A phenylalanine on one helix of the target, reached by both the framework and CDR2 of the starting nanobody, is the most distinctive residue of this site. The target is the sulfurtransferase complex subunit TusC from a candidate division WOR-3 bacterium, and the sequence may be one domain of it.

Target sequence: MRQVYHFKDWRMKRVVILSFRPPYGSSINAEAFRAGLGLAFSETIVDLILIGDGVYSALKGQNPQQLQMKPISDVYKNIGDFNINLFIDENSIRERNLQIDELVSAPIITNDDLKEKISKADTVLTF

Starting nanobody: DVQLQASGGGSVQAGGSLRLSCVASQNIGDSFIFGWYRQVPGSQRERVALIFLDFEKAAGSVEGRFTISRDNAKNSIYLQMNNLKPEDSAVYYCRATGSKTYWGQGTQVTVSS

The predicted pose of the binder on its target:
């Protein structure tokens, strides 16, 4: 069998980032996203999971002037280009009485999906 | 819409330096991920460096030699390229990624041995 190019023994690492904090009041939400970007250069698949108050980052049309924060939701549409898969926790949406049509388009995951992703991750980061 | 204008390419001897500039047509703000990419004919574009807010990172192949930076007052993103090698020869493109993705036109970098 011929290889087209030099193949190294490696595997994609899987990292789960749990983003619990809202996009306002602190920089922690932005730090979660930046951690994902840093991993884009590391042959890493990143699952960025918005959970708890982190689901507010997924709201469409946020007014960052009113919230004194950066409009990170503007980049969510294209973060797949950086090997970052965005997910939104279903329970957190329900607990906050949010409507799915108010959120950016991203897979909404159940508690069972969340447990599965965490169990299969090589690393879990919490923000 | 945002227009990006890349400049600063040219020919240089191995071991030399170049600084690429990418000027945006309007306030680039903090809502964009900026990057430099390069392409050799017949190959895919490869990511060279990214900057977003205070985060910056360069690809491993150029780490320690290339530095991305931004100057929001000038709506500009820079790539400082030091200790250039012949394998760095490529067309370099800047990119801005927000709710839409914008590319600059390429600027040629040629490194002779």
């Amino acid at each position: 069998m011929r290889q087209v190019y030099h193949f190294k023994d490696w595997r994609m690492k899987r990292v789960v980032i749990l983003s619990f904090r809202p996009p306002y009041g602190s920089s922690i939400n932005a730090e979660a996203f930046r951690a994902g970007l840093g991993l884009a250069f590391s042959e890493t698949i990143v699952d960025l999971i918005l959970i708890g108050d982190g689901v507010y980052s997924a709201l469409k049309g946020q007014n960052p002037q009113q919230l004194q924060m950066k409009p990170i939701s503007d980049v969510y549409k294209n973060i797949g280009d950086f090997n970052i898969n965005l997910f939104i926790d279903e329970n957190s949406i329900r607990e906050r009485n949010l409507q799915i049509d108010e959120l950016v388009s991203a897979p909404i995951i159940t508690n069972d999906d969340l447990k599965e992703k965490i169990s299969k991750a090589d690393t879990v980061l919490t923000f | 819409d945002v227009q990006l204008q890349a400049s600063g390419g040219g020919s240089v001897q191995a071991g030399g330096s170049l600084r690429l500039s990418c000027v945006a047509s309007q306030n680039i703000g903090d809502s964009f991920i900026f990057g430099w990419y390069r392409q050799v004919p017949g190959s895919q574009r490869e990511r060279v460096a990214l900057i977003f807010l205070d985060f910056e990172k360069a690809a491993g192949s150029v780490e320690g030699r290339f530095t991305i930076s931004r100057d929001n007052a000038k709506n500009s993103i820079y790539l400082q390229m030091n200790n250039l090698k012949p394998e760095d020869s490529a067309v370099y493109y800047c990119r801005a990624t927000g709710s839409k993705t914008y590319w600059g036109q390429g600027t040629q970098v040629t490194v002779s041995s």

All structures and binding outcomes here are computed, not measured. Residues are numbered sequentially along each chain, without an antibody scheme, and every mutation is in the nanobody.

The phenylalanine is target Phe41, part of a hydrophobic surface with Phe33, Leu37, Ile72, Val75 and Phe82. Nanobody Ile33, Leu50 and Phe52 rest on this surface, and Arg47, Lys57 and Ala59 also meet Phe41. Around it, nanobody Asp54 pairs with target Arg34, nanobody Arg95 pairs with target Asp81, and the CDR3 backbone hydrogen-bonds to target Asp74 and Asn78. This nanobody is the initial working design, and each variant is built on and compared with the working design of the moment.

The first variant, leucine 53 to glutamate with lysine 57 to phenylalanine, is annotated as affinity-neutral in the prediction. Position 53 leaves target Lys70 for a salt bridge with Arg34, while Phe57 adds target Leu37 to the lysine's contacts with Gly38 and Phe41. Nanobody Phe55 loses Leu37, however, and Ser99 loses a backbone hydrogen bond to target Asp74, so gains and losses may cancel. Neither mutation is kept.

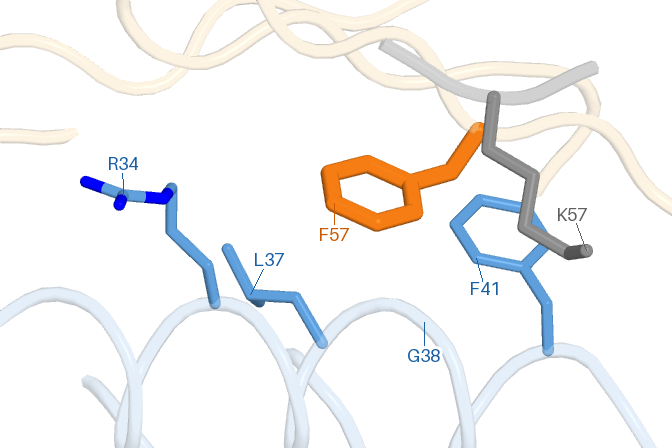
Lysine 57 to phenylalanine, with the old side chain in gray, the new one in orange, and target Arg34, Leu37, Gly38 and Phe41 in blue. Throughout, dashed lines are the polar contacts of just the one model drawn; the text goes by what most predictions agree on, which may be fewer bonds.

For glycine 29 to serine, phenylalanine 32 to isoleucine, lysine 57 to phenylalanine and threonine 97 to isoleucine together, the predicted binding verdict is favorable. Two previously unengaged CDR1 positions join the interface: Ser29 makes a backbone hydrogen bond to target Lys70, and Ile32 lies against Lys70, Ile72 and Val75. Phe57 again covers target Leu37, Gly38 and Phe41, while position 97 keeps target Asn78 but loses Phe82. Broader hydrophobic coverage is a plausible cause, though no single mutation can be credited. All four enter the working design.

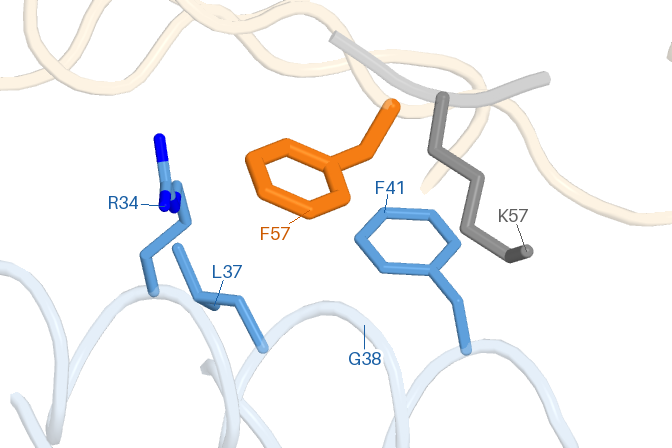
Lysine 57 to phenylalanine beside target Arg34, Leu37, Gly38 and Phe41.

Isoleucine 97 to alanine with glycine 98 to leucine reads as a probable large loss in predicted affinity. Ile97 had rested on target Asn78 and Gly98 had grazed Asp74, but the variant cannot be placed reliably on the target. Removing bulk at one position and adding it at a flexible glycine may distort CDR3. Both are discarded.

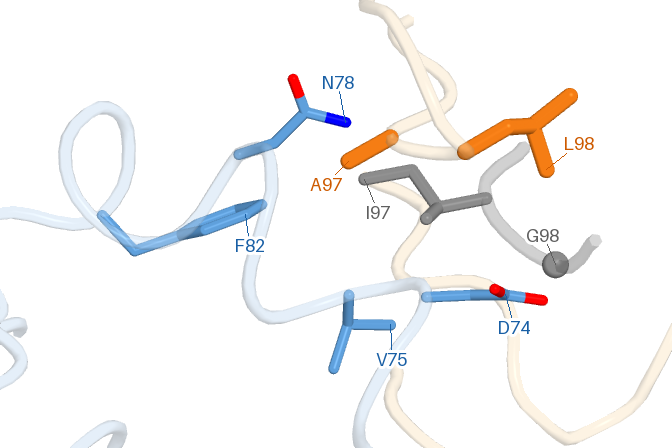
Isoleucine 97 to alanine and glycine 98 to leucine near target Asp74, Val75, Asn78 and Phe82.

The annotation for phenylalanine 52 to glutamine, arginine 95 to asparagine and serine 99 to lysine is a strong reduction in computed affinity. No credible complex emerges. The set removes a ring spanning target Ala30, Phe33, Arg34, Leu37 and Ile72, takes away the charge paired with Asp81, and alters a residue whose backbone bonds to Asp74. Any of these could be responsible, and none is kept.

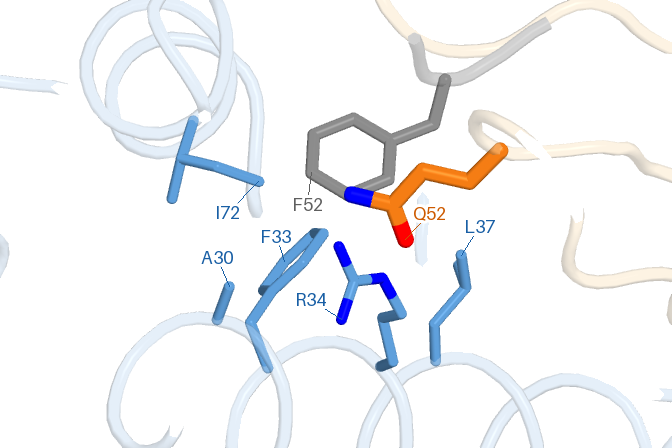
Phenylalanine 52 to glutamine among target Ala30, Phe33, Arg34, Leu37 and Ile72.

With aspartate 30 to proline and leucine 53 to lysine, the modelled verdict is strongly unfavorable. Both original residues lay by target Lys70, Asp30 only marginally, and the variant has no dependable binding geometry. A lysine may be repelled by target Lys70 and Arg34, or proline may strain CDR1. The working design stands.

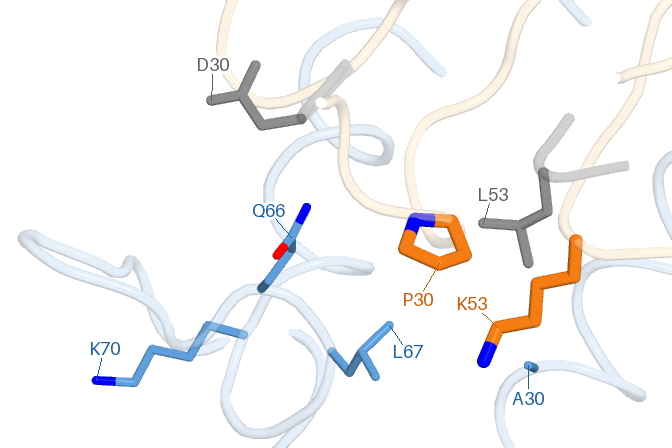
Leucine 53 to lysine and aspartate 30 to proline near target Ala30, Gln66, Leu67 and Lys70.

Combining isoleucine 28 to leucine, leucine 53 to glutamate and threonine 101 to serine probably brings a gain in predicted affinity. The direct contacts explain little: position 28 stays off the target, position 101 still only grazes target Asn78, and position 53 trades Lys70 for a faint contact with target Ala30. Nanobody Ser99 does gain a backbone hydrogen bond to target Lys77, suggesting a small adjustment of CDR3. All three are carried forward.

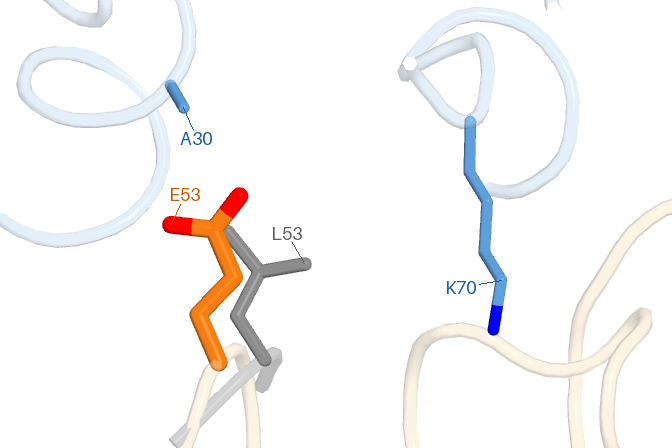
Leucine 53 to glutamate near target Ala30 and Lys70.

Serine 31 to proline with isoleucine 32 to leucine is annotated as affinity-reducing in the model. Position 31 gives up a backbone hydrogen bond to target Lys70, and position 32 keeps Val75 while shifting from Lys70 to Ile72. The bond from nanobody Ser99 to target Lys77 also disappears. Proline restricts the backbone and has no amide hydrogen, which may unsettle CDR1, but its effect is not separated from the leucine's. Neither is retained.

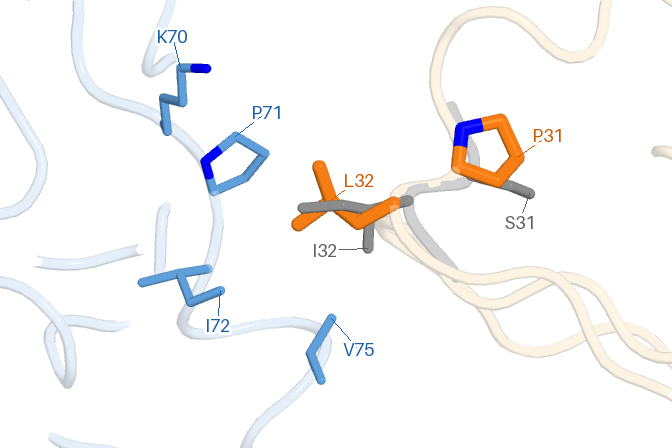
Isoleucine 32 to leucine and serine 31 to proline beside target Lys70, Pro71, Ile72 and Val75.

For alanine 58 to tyrosine, the computed verdict is unfavorable. The tyrosine only brushes target Phe41, as the alanine did, and nanobody Arg47 picks up target Asn83. The added ring finds no real partner, but the contacts do not account for the decline. Alanine stays.

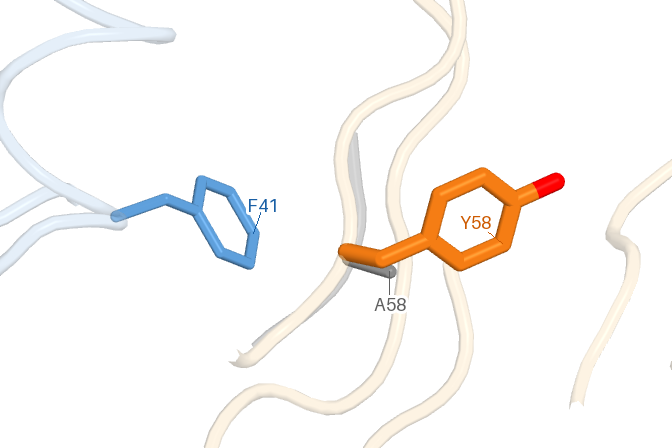
Alanine 58 to tyrosine next to target Phe41.

Leucine 28 to valine with phenylalanine 57 to proline reads as a likely loss in modelled affinity. Position 28 remains away from the target. Pro57 holds target Leu37 and Phe41 but lets go of Arg34 and Gly38, although nanobody Phe55 takes up Gly38. Proline's small ring probably covers this stretch of helix less well. The pair is dropped.

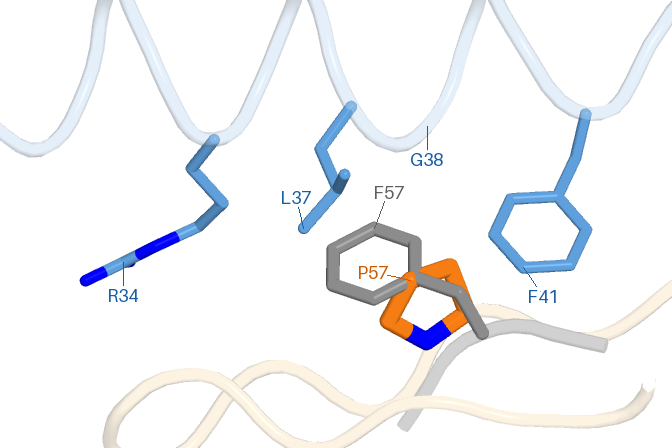
Phenylalanine 57 to proline against target Arg34, Leu37, Gly38 and Phe41.

Phenylalanine 57 to aspartate, alone, is annotated as strongly affinity-reducing in the prediction. The ring had stretched across target Arg34, Leu37, Gly38 and Phe41, and the aspartate variant yields no trustworthy complex. Despite the nearby arginine, this patch is mostly nonpolar, and a short carboxylate is probably costly to bury there. Phe57 remains.

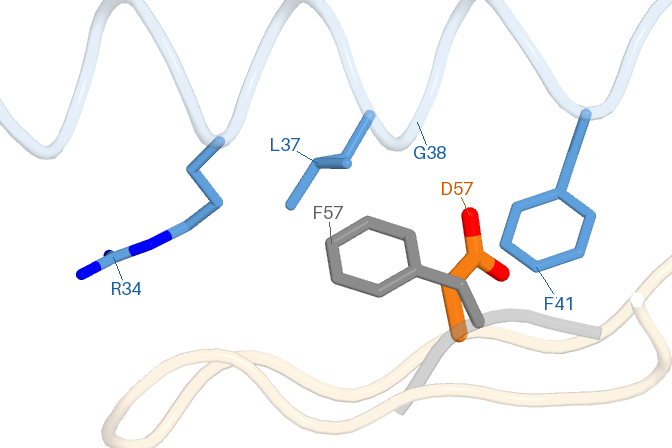
Phenylalanine 57 to aspartate by target Arg34, Leu37, Gly38 and Phe41.

Turning to serine 31 to phenylalanine, the predicted verdict is unfavorable. The backbone hydrogen bond to target Lys70 gives way to a glancing contact, and nanobody Ser99 loses its bond to target Lys77. In this background the ring appears to offer nothing in return, and it is not adopted.

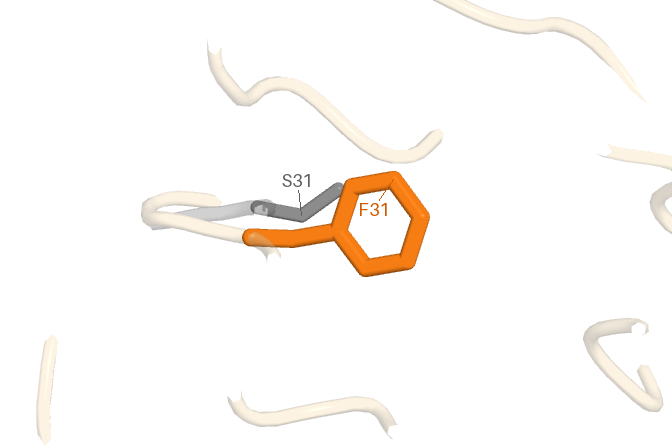
Serine 31 to phenylalanine, with no target residue close enough to be drawn.

Phenylalanine 34 to valine is probably a gain in computed affinity. Neither side chain contacts the target steadily, so the effect seems indirect, perhaps through repacking within the nanobody. Nanobody Tyr37 takes over from Arg47 in bonding to the backbone of target Asp81. Nanobody Arg47 and Leu50 reach target Asn83 and Leu37, respectively, while Ile97 loses target Val75. Val34 joins the working design.

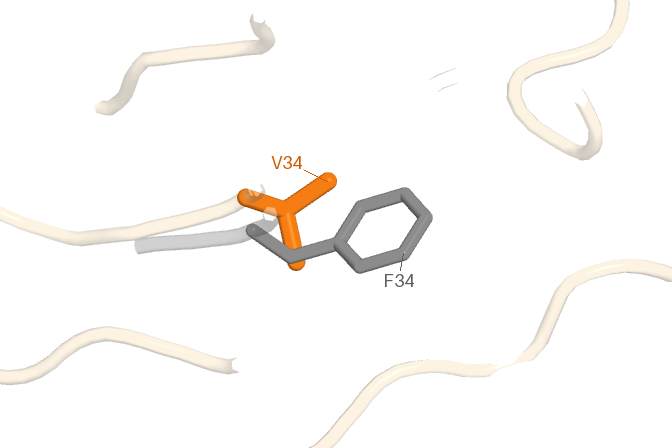
Nanobody phenylalanine 34 to valine, with no target residue near enough to be shown.

The annotation for aspartate 30 to tyrosine is neutral for predicted affinity. The tyrosine settles against target Met69, where the aspartate had only skimmed Lys70, and nanobody Arg47 bonds to the backbone of target Phe82. The hydrogen bonds from nanobody Ser31 to target Lys70 and from nanobody Tyr37 to target Asp81 are lost, which may offset these additions. Asp30 is retained.

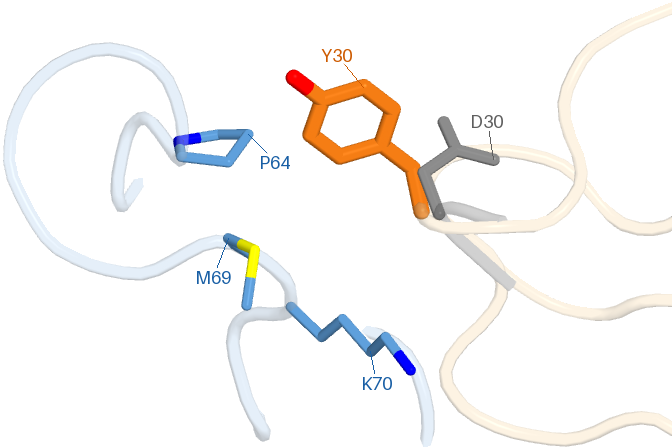
Aspartate 30 to tyrosine near target Pro64, Met69 and Lys70.

For phenylalanine 52 to leucine with phenylalanine 57 to leucine, the modelled verdict is sharply unfavorable. Between them, the rings had covered the target helix from Ala30 to Phe41, along with Ile72, and the variant has no convincing bound arrangement. Leucine preserves hydrophobicity, so ring size or flatness probably matters at one or both positions. Both phenylalanines stay.

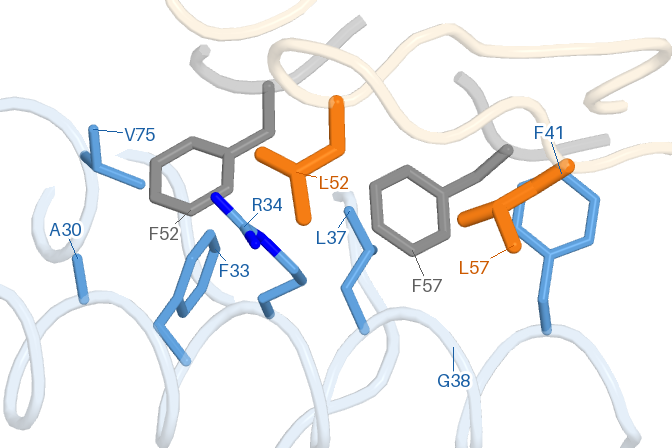
Phenylalanines 52 and 57 to leucine along target Phe33, Arg34, Leu37, Gly38 and Phe41.

Aspartate 30 to leucine, leucine 50 to proline and phenylalanine 52 to methionine together read as a probable large loss in computed affinity. No reliable complex is obtained. Leu50 had bridged target Leu37, Phe41 and Phe82, and proline could both remove that packing and disturb the strand leading into CDR2. The ring at position 52 is also gone, so the cause cannot be assigned. All three are rejected.

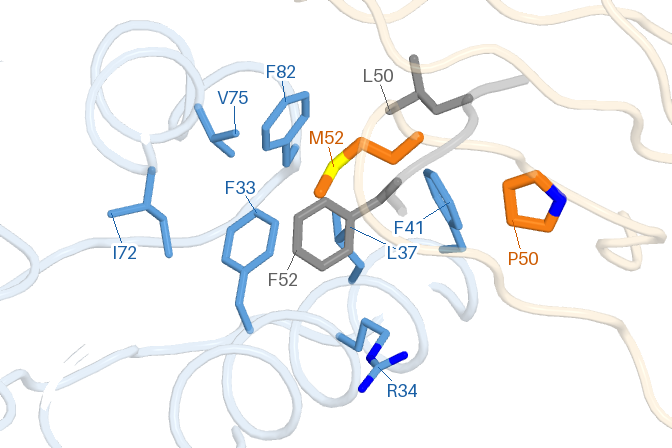
Phenylalanine 52 to methionine and leucine 50 to proline facing target Phe33, Leu37, Phe41 and Phe82.

Serine 31 to phenylalanine with phenylalanine 55 to glutamine is annotated as affinity-enhancing in the prediction. Phe31 again forfeits the hydrogen bond to target Lys70. Gln55 keeps the old ring's contact with target Arg34 and adds a hydrogen bond to it, and nanobody Glu53 now forms a salt bridge with the same arginine, while Leu50 loses target Leu37. Since Phe31 alone fared worse, polar pairing with Arg34 is the likelier source of the gain, although that earlier comparison lacked Val34. Both mutations enter the working design.

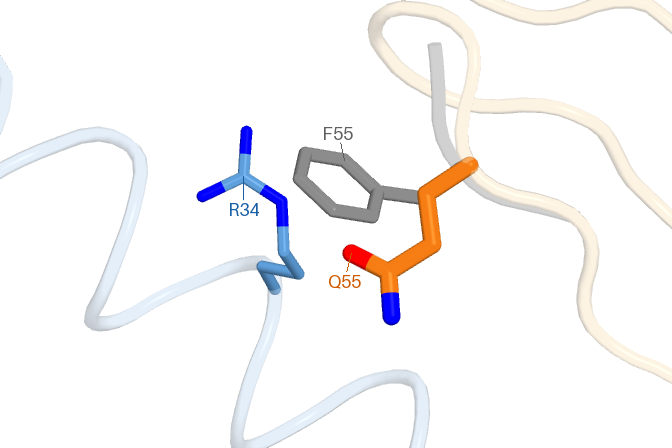
Phenylalanine 55 to glutamine beside target Arg34.

For phenylalanine 31 to tyrosine, phenylalanine 52 to glutamate and glutamate 53 to valine, the predicted verdict is strongly unfavorable. Tyr31 makes no lasting contact, and the salt bridge to target Arg34 moves from position 53 to 52. Glu52 touches target Leu37 but gives up Phe33 and Ile72, and CDR1 loses contacts with target Lys70, Ile72 and Val75. The relocated salt bridge apparently cannot replace aromatic packing. The set is discarded.

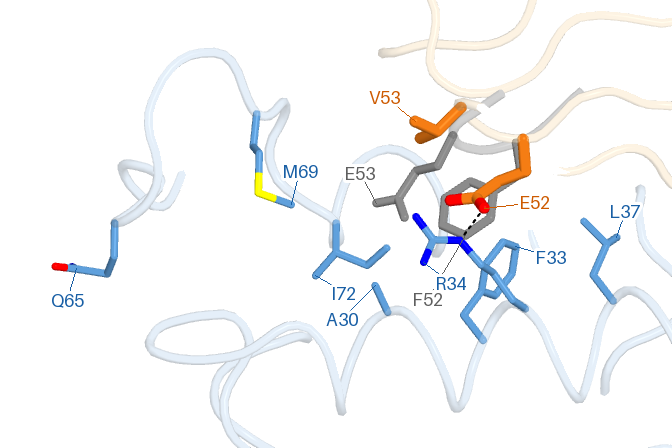
Phenylalanine 52 to glutamate and glutamate 53 to valine near target Phe33, Arg34, Leu37 and Ile72.

The best design overall is the one completed by Phe31 and Gln55. It is predicted to bind far better than the starting nanobody, with a confidently modelled interface, and also carries Leu28, Ser29, Ile32, Val34, Glu53, Phe57, Ile97 and Ser101.

Final nanobody: DVQLQASGGGSVQAGGSLRLSCVASQNLSDFIIVGWYRQVPGSQRERVALIFEDQEFAAGSVEGRFTISRDNAKNSIYLQMNNLKPEDSAVYYCRAIGSKSYWGQGTQVTVSS

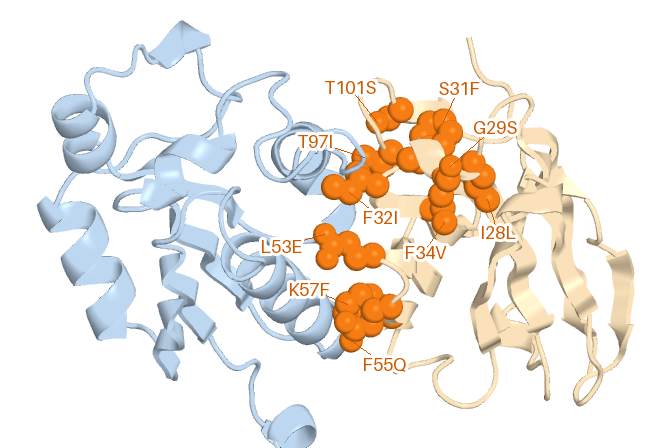
The final complex, with the target in pale blue, the nanobody in pale orange and the side chains that differ from the start as orange spheres.

The predictions favor a hydrophobic center led by two aromatic nanobody residues: Phe52 on target Phe33, Arg34 and Ile72, and Phe57 along target Arg34, Leu37, Gly38 and Phe41. Aliphatic side chains at nanobody positions 32, 33 and 50 complete the cover of target Ile72, Val75, Phe41 and Phe82, and valine is preferred to phenylalanine at position 34, off the interface. At the rim, they favor glutamate at 53 and glutamine at 55 for target Arg34, and arginine at 95 for target Asn78 and Asp81. The favored CDR3 rests Ile97 on target Asn78, Asp81 and Phe82 and keeps backbone bonds from Ser99 to target Asp74 and Lys77.

The predictions argue most directly against aspartate at nanobody position 57 and tyrosine at 58. Every variant that replaces Phe52 or introduces a proline also fares worse, as do those with lysine at 53 or leucine at 98, though these changes appear only in combinations.